The target is a sugar diacid recognition domain-containing protein from Enterobacterales: MIITTALANEIVARAMAIIHHNVNVIDHHGQIIASGERHRIGEQHEVAREVIRTGKRICINNAAEAARFHNVHPGITHPIIYDDRVVMLVGISGDPAALSRYAELSVLTAELLVRPALEMRET

The starting design is a 65-residue minibinder: MPKRTRAEKRDIRSFLRLVRRQIRRVRRRIRRVRRSGDFDRRELRRLRRELRNARRLYRLLRELL

This is the structural model for those sequences.
């Protein structure tokens, strides 16, 4: 695993100190490894698996869309890409129409915290 | 929107300090890369993107104070 649980927990903690929506950090296998909803840790995230496959973020806008997946709620799932590969994902729960800035904040937080660790591993 | 607590403001200020440190780190790396005289333009583009993103994060955090 490229991303440690300690780093994933820091990403969640920093983002959720600022936004009042649940944040999930998901590894490149689609497993939730950190979350404000602790019972979700260890679960597979079906939308995340699709984001990993395509490299493109996915918004789930309402309960009807969420129902097409197992254990998925409305929200945004955004990939973090390094060297053209998805290295982790950030999920933010809520209505995507209202989450744009929080999603940007969460993605930038993850990139800020992750990039130094990834660069050290390359050297 | 509810008023931010003292603890939330403290957390945002702590995060701002971290982001400022990263901005300084990236700026130093950009200077070192340019000084070398034999720099990889791809590396400089990556560093400039990293700097832009860190500055964007700084602005977003400031807006939330």
């Amino acid at each position: 695993m490229i991303i440690t649980t300690a780093l994933a927990n820091e990403i969640v903690a920093r983002a959720m100190a600022i936004i009042h929506h649940n944040v999930n950090v998901i590894d490149h296998h689609g497993q939730i490894i950190a979350s404000g909803e602790r019972h979700r840790i260890g679960e597979q995230h079906e939308v995340a698996r699709e984001v990993i496959r395509t490299g493109k973020r996915i918004c789930i806008n309402n309960a009807a869309e969420a129902a097409r997946f197992h254990n998925v709620h409305p929200g945004i799932t955004h990939p973090i890409i390094y060297d053209d590969r998805v290295v982790m994902l950030v999920g933010i729960s809520g209505d995507p129409a209202a989450l744009s800035r929080y999603a940007e904040l969460s993605v930038l937080t993850a990139e800020l915290l992750v990039r130094p660790a990834l660069e050290m591993r390359e050297t | 929107m509810p008023k931010r607590t003292r603890a939330e403001k403290r957390d945002i200020r702590s995060f701002l300090r971290l982001v400022r440190r990263q901005i300084r780190r990236v700026r130093r790396r950009i200077r070192r890369v340019r000084r070398s005289g034999d720099f990889d333009r791809r590396e400089l583009r990556r560093l400039r993107r990293e700097l832009r993103n860190a500055r964007r994060l700084y602005r977003l955090l400031r807006e939330l104070l």

The site is mostly helical. The target's Ile18, Leu105, Leu108 and Leu112 form a hydrophobic strip, with Arg101 and Glu104 toward one end and Arg115 and Glu119 toward the other. The binder lays two helices against it. Every structure and binding outcome here comes from computation, not measurement. Each variant is compared with the parent, the best design so far.

## Variant 1

On the binder, Phe15 packs against target Arg14, Ile18, Thr109 and Leu112; Arg56 pairs with target Glu104 and touches Leu108; and Leu57 meets target Leu108 and Leu112. Does F15Y+R56Q+L57Y reduce the binder's hold?

Prediction: Yes, the modelled hold is greatly reduced. No reliable pose emerges. Two tyrosines may be hard to fit against the hydrophobic strip, but the replacements cannot be judged separately.

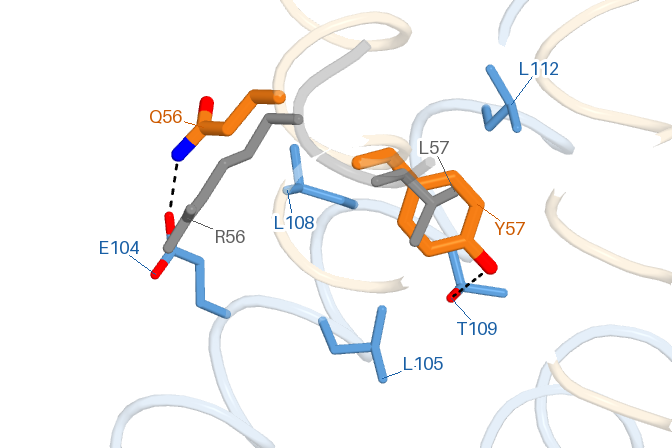
L57Y and R56Q near target Glu104, Leu108 and Leu112, with old side chains gray, new ones orange and target residues blue. Here and below, any dashes link polar atoms that lie close in one sampled model; the text goes by what most predictions agree on, which may be fewer bonds.

## Variant 2

Binder Glu8, in the first helix, grazes target Ala17 and His20. Is binding impaired by E8P?

Prediction: No, predicted binding is roughly preserved. Proline brushes target Ala17, while binder Phe15 and Leu61 each lose a leucine contact. Proline may be tolerated because it sits near the helix's beginning. The parent stays.

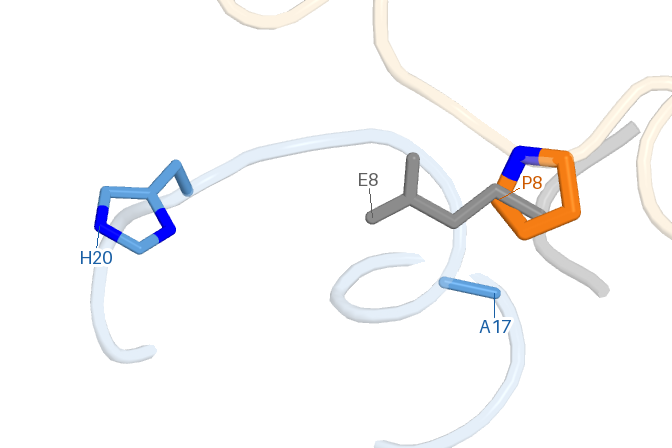
E8P beside target Ala17 and His20.

## Variant 3

Binder Arg4, in a loop, hydrogen-bonds to the backbone of target Ile18. Binder Arg29 pairs with target Glu119, and binder Leu57 rests on the strip. With R4F+R29K+L57K, would binding get stronger?

Prediction: No, it is expected to weaken sharply. The binder's placement becomes uncertain. A charge among the target's leucines is a plausible cause, though the other replacements may contribute.

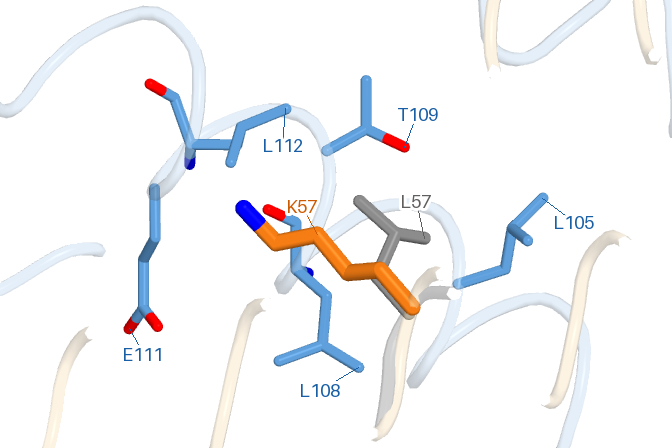
L57K laid onto the parent's pose, near target Leu108 and Leu112.

## Variant 4

Binder Glu50, in the second helix, lies against target Arg115 and near the like charge of Glu119. Does E50V loosen the hold?

Prediction: No, the computed hold is essentially unaffected. Valine keeps the Arg115 contact; binder Val19 gains target Leu112 while binder Leu61 loses target Leu105. Removing the repulsion apparently is not enough, and valine is not kept.

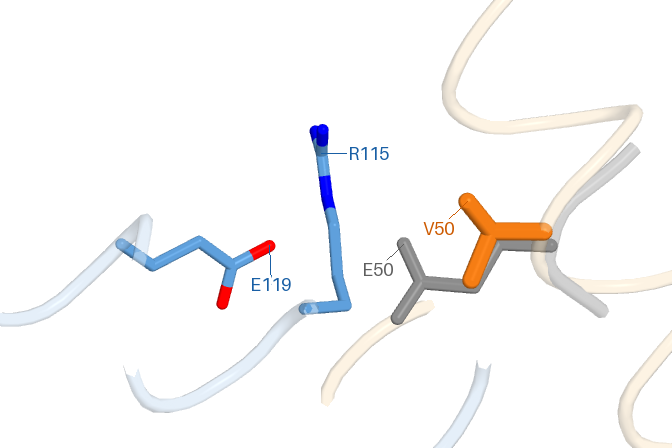
E50V beside target Arg115 and Glu119.

## Variant 5

Binder Asp11 touches target Ala17, and binder Arg29 forms a salt bridge with target Glu119. Is binding impaired by D11F+R29K?

Prediction: Yes, predicted binding is impaired. Lysine preserves the bridge and the new ring adds target Arg14, but binder Phe15 loses target Leu112. These contacts do not clearly explain the decline.

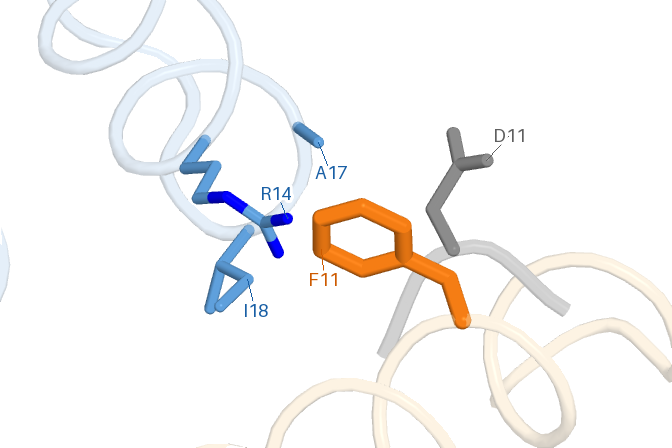
D11F near target Arg14, Ala17 and Ile18.

## Variant 6

The binder's Asp11 and Ile12 meet target Ala17 and Ile18 respectively, and its Leu60 lies against target Glu104 and Leu105. Would D11N+I12F+L60D strengthen binding?

Prediction: No, modelled binding becomes much weaker. There is no dependable pose to inspect, but aspartate at 60 would plausibly sacrifice hydrophobic packing and repel target Glu104.

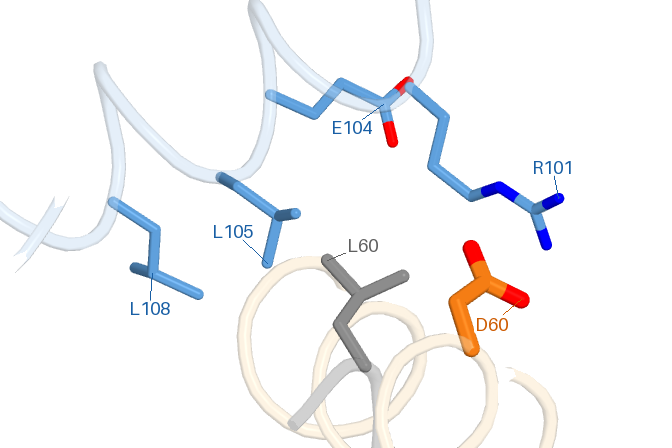
L60D near target Arg101, Glu104 and Leu105.

## Variant 7

Binder Met1 skims target Tyr102, while binder Leu60 covers target Glu104 and Leu105. Does M1I+L60H reduce the hold?

Prediction: Yes, the predicted hold is reduced. Isoleucine finds no lasting contact. Histidine keeps target Leu105 and hydrogen-bonds to Arg101, and binder Ser14 bonds to target Arg14. The new hydrogen bonds may not repay the loss of leucine's nonpolar surface.

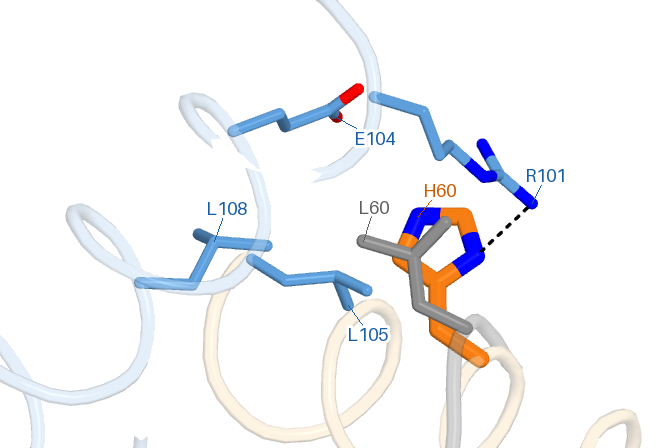
L60H near target Arg101, Glu104 and Leu105.

## Variant 8

Binder Glu50 touches target Arg115, and farther along the helix Leu60 touches target Glu104 and Leu105. Is binding impaired by E50K+L60Y?

Prediction: Yes, computed binding is severely impaired, with no trustworthy pose. Lysine ought to suit nearby target Glu119, so suspicion falls on the bulky tyrosine, though it is not tested alone.

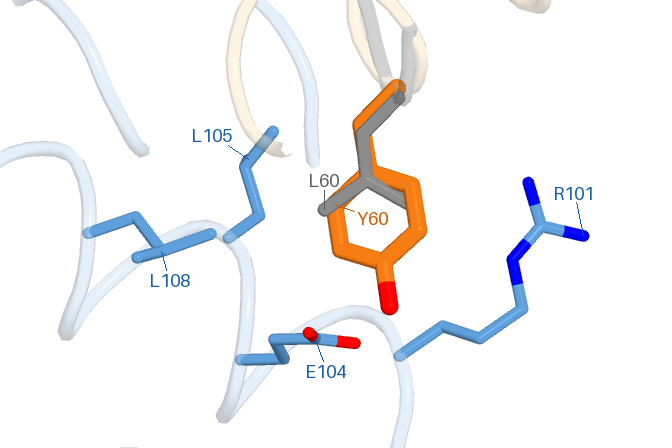
L60Y laid onto the parent's pose, near target Glu104 and Leu105.

## Variant 9

Binder Leu61 sits against target Ile18 and Leu105. If the binder carried L61A, would binding get stronger?

Prediction: No, predicted binding stays about the same. Alanine scarcely reaches target Leu105, binder Leu18 gains target Arg14, and binder Phe15 loses target Leu112. The leucine at 61 seems dispensable, but the parent stands.

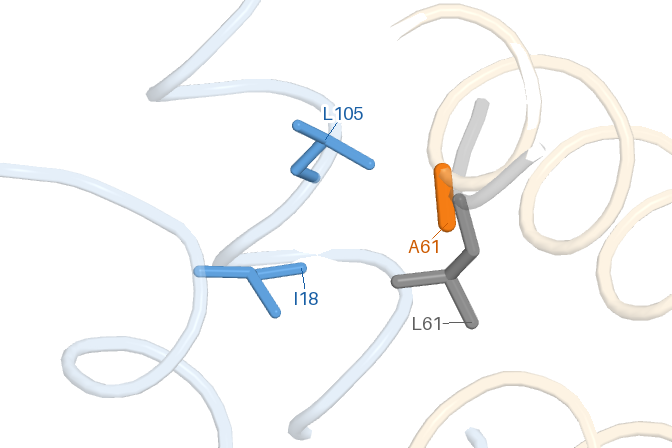
L61A beside target Ile18 and Leu105.

## Variant 10

The binder's Phe15 lies on the strip, its Val19 brushes target Leu112, and its Glu50 meets target Arg115. Does F15Y+V19R+E50M weaken the hold?

Prediction: Yes, the modelled hold is far weaker. No convincing arrangement is found, perhaps because a hydroxyl and a charge arrive together at a greasy surface, where shedding their water is costly.

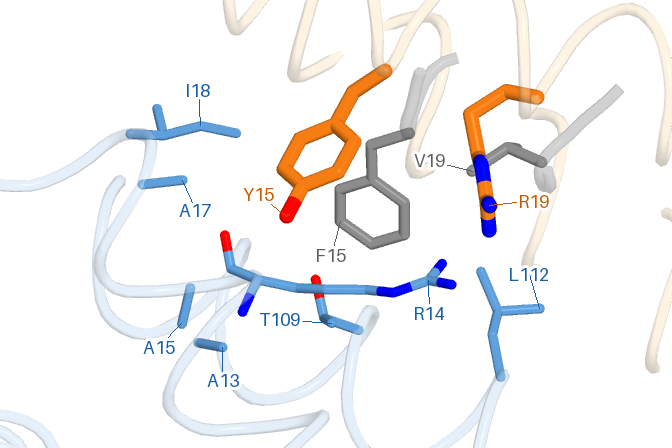
F15Y and V19R near target Arg14, Ile18, Thr109 and Leu112.

## Variant 11

Binder Glu50 still rests on target Arg115, close to the negative Glu119. Is binding impaired by E50R?

Prediction: Not at all; predicted binding is enhanced. Arginine keeps the Arg115 contact and forms a salt bridge with target Glu119, which binder Arg25 gives up. Since valine changes little here, the gain likely comes from adding attraction. E50R enters the parent.

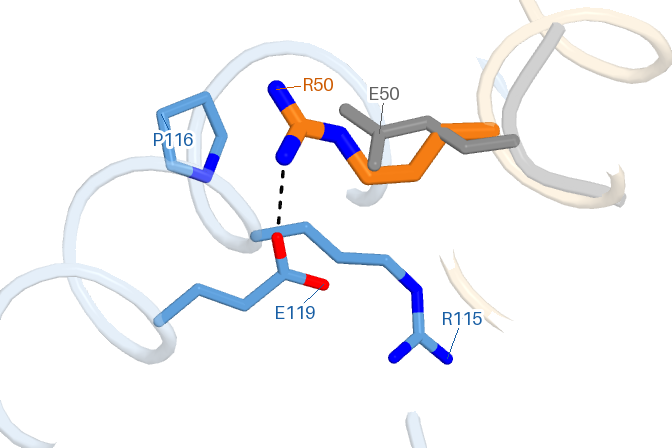
E50R beside target Arg115, Pro116 and Glu119.

## Variant 12

Binder Glu8 grazes target Ala17 and His20, while binder Arg56 and Leu60 together cover target Glu104, Leu105 and Leu108. Would E8D+R56W+L60F strengthen binding?

Prediction: No, it is expected to weaken greatly, and the pose is unresolved. Tryptophan cannot reproduce arginine's salt bridge to target Glu104, and two rings a helical turn apart may crowd the interface.

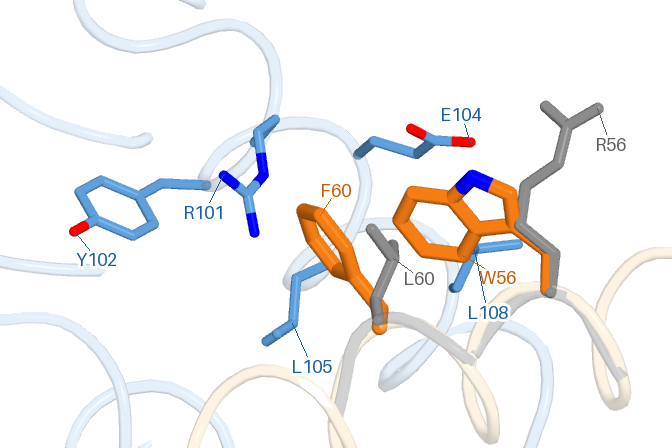
R56W and L60F laid onto the parent's pose, near target Glu104, Leu105 and Leu108.

## Variant 13

Binder Phe15 occupies the strip, and binder Arg50 and Glu63 pair with target Glu119 and Arg101 respectively. Does F15Y+R50Q+E63D reduce the hold?

Prediction: Yes, the computed hold drops steeply. Tyrosine hydrogen-bonds to target Thr109 but leaves Leu112, glutamine offers target Glu119 a neutral hydrogen bond, and the shorter aspartate has no steady partner. Losing both salt bridges may matter, although every variant carrying F15Y fares poorly.

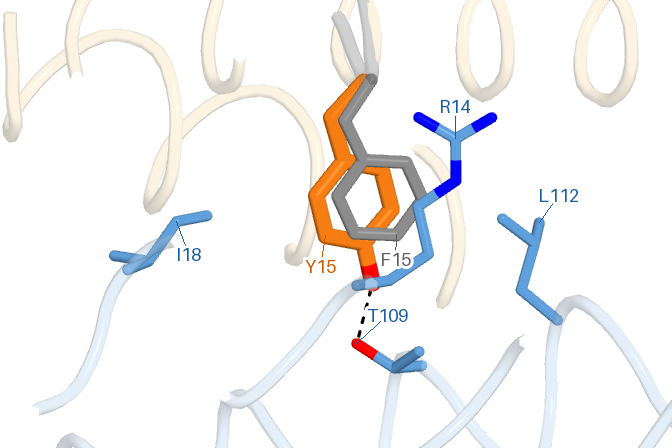
F15Y among target Arg14, Ile18, Thr109 and Leu112.

## Variant 14

Binder Asp11 rests against target Ala17. Is binding impaired by D11N?

Prediction: No, modelled binding is largely preserved. Asparagine makes the same contact, suggesting that the charge matters little, while binder Arg4 loses its hydrogen bond to target Ile18. The parent is unchanged.

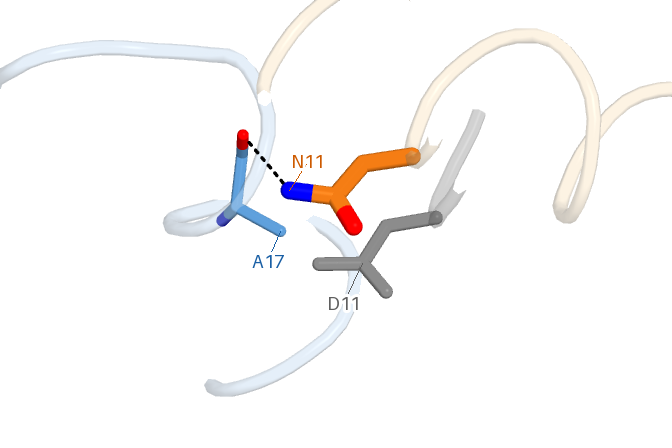
D11N beside target Ala17.

## Variant 15

Binder Glu8 skims target Ala17 and His20, binder Asp11 touches that alanine, and binder Leu64, near the chain's end, meets target Ile18. With E8T+D11N+L64F, would binding get stronger?

Prediction: Yes, it is predicted to get stronger. Phenylalanine spreads over target Arg101, Tyr102 and Leu105, asparagine hydrogen-bonds to the backbone of target Ala17, and threonine makes only glancing contacts. D11N alone changes little, so the broader aromatic packing is an appealing but unproven explanation. All three carry forward.

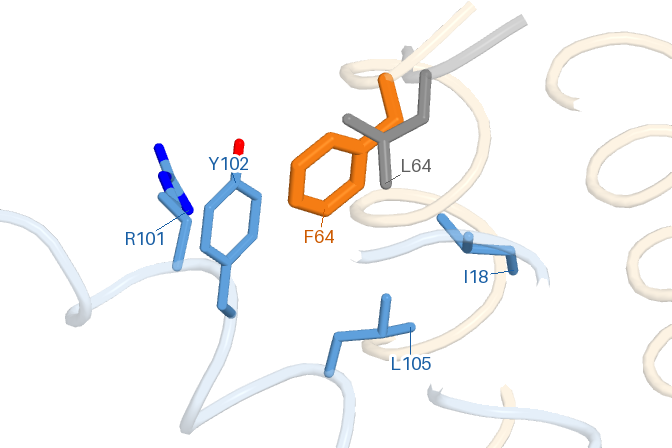
L64F among target Ile18, Arg101, Tyr102 and Leu105.

## Variant 16

Binder Leu18 hardly reaches target Arg14, and binder Asn53 lies against target Leu108. Does L18F+N53I loosen the hold?

Prediction: No, the predicted hold becomes firmer. Phenylalanine contacts target Arg14, Leu112 and Leu113, while isoleucine contacts target Glu111, Leu112 and Arg115. Binder Phe15 cedes target Leu112, and binder Arg46 gains a hydrogen bond to target Tyr82. Together the replacements probably bury more of the strip, and both join the parent.

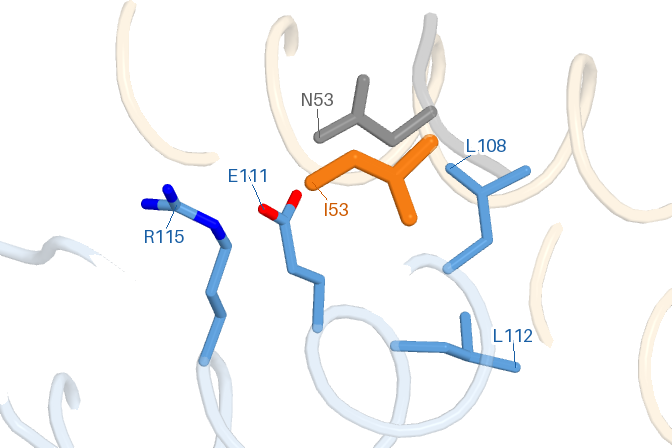
N53I near target Leu108, Glu111, Leu112 and Arg115.

## Variant 17

Binder Arg50 now lies along target Arg115 and Pro116 while pairing with Glu119; binder Leu57 meets target Leu108 and Leu112. Is binding impaired by R50Y+L57F?

Prediction: Yes, computed binding is heavily impaired. Tyrosine hydrogen-bonds to the backbone of target Leu112, and phenylalanine adds target Leu105 and Thr109. However, the salt bridge disappears, binder Arg46 loses its bond to target Tyr82, and binder Ile53 leaves target Leu112. The rings may gain contacts at the expense of more valuable ones.

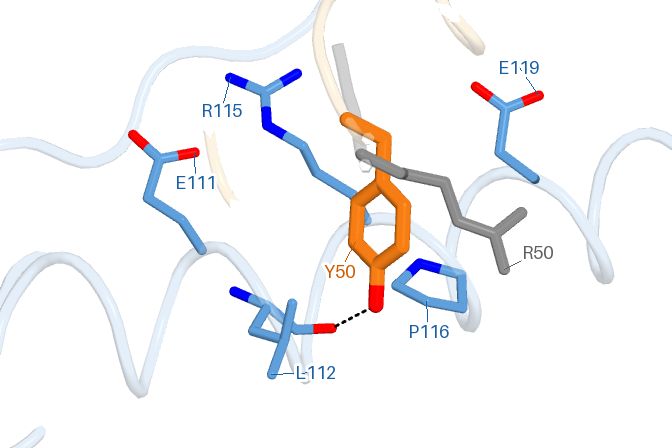
R50Y near target Leu112, Arg115, Pro116 and Glu119.

## Variant 18

Binder Arg34 has no lasting target contact, and binder Arg49 sits against the like-charged target Arg115. Would R34K+R49K strengthen binding?

Prediction: No, modelled binding stays about the same. The lysine at 34 remains unengaged, and the one at 49 keeps both the contact and the like charge, which probably explains the similarity. Neither is kept.

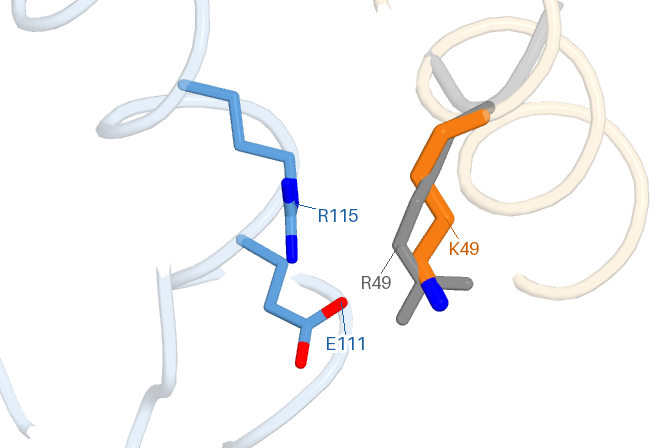
R49K beside target Glu111 and Arg115.

## What the target wants

The best design is variant 16, carrying E8T+D11N+L18F+E50R+N53I+L64F: MPKRTRATKRNIRSFLRFVRRQIRRVRRRIRRVRRSGDFDRRELRRLRRRLRIARRLYRLLREFL

Its interface is confidently modelled, and its predicted binding is far better than the starting design's.

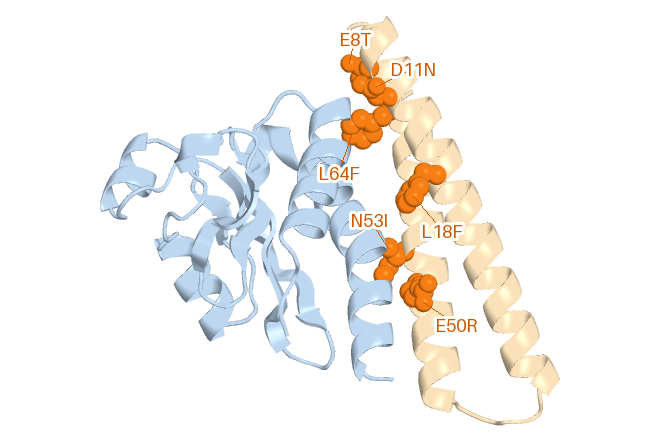
The final complex, with the target pale blue, the binder pale orange and side chains that differ from the start as orange spheres.

The predictions favor broad nonpolar coverage of the target's strip. On the binder, that means Ile12, Phe15 and Phe18 from the first helix, and Ile53, Leu57, Leu60 and Phe64 from the second. Binder positions 8 and 61 are more forgiving, and a small polar residue at 11 can bond to the backbone of target Ala17.

Around that core, they favor long, complementary charged side chains: binder Arg50 for target Glu119, binder Arg56 for target Glu104, binder Glu63 for target Arg101, and binder Arg46 for target Asp83 and Glu122.

They disfavor giving up the bridges at binder positions 50, 56 and 63, placing tyrosine at 15, or putting charged or aromatic residues at 57 and 60. These warnings all come from combined replacements, so each individual penalty remains an inference.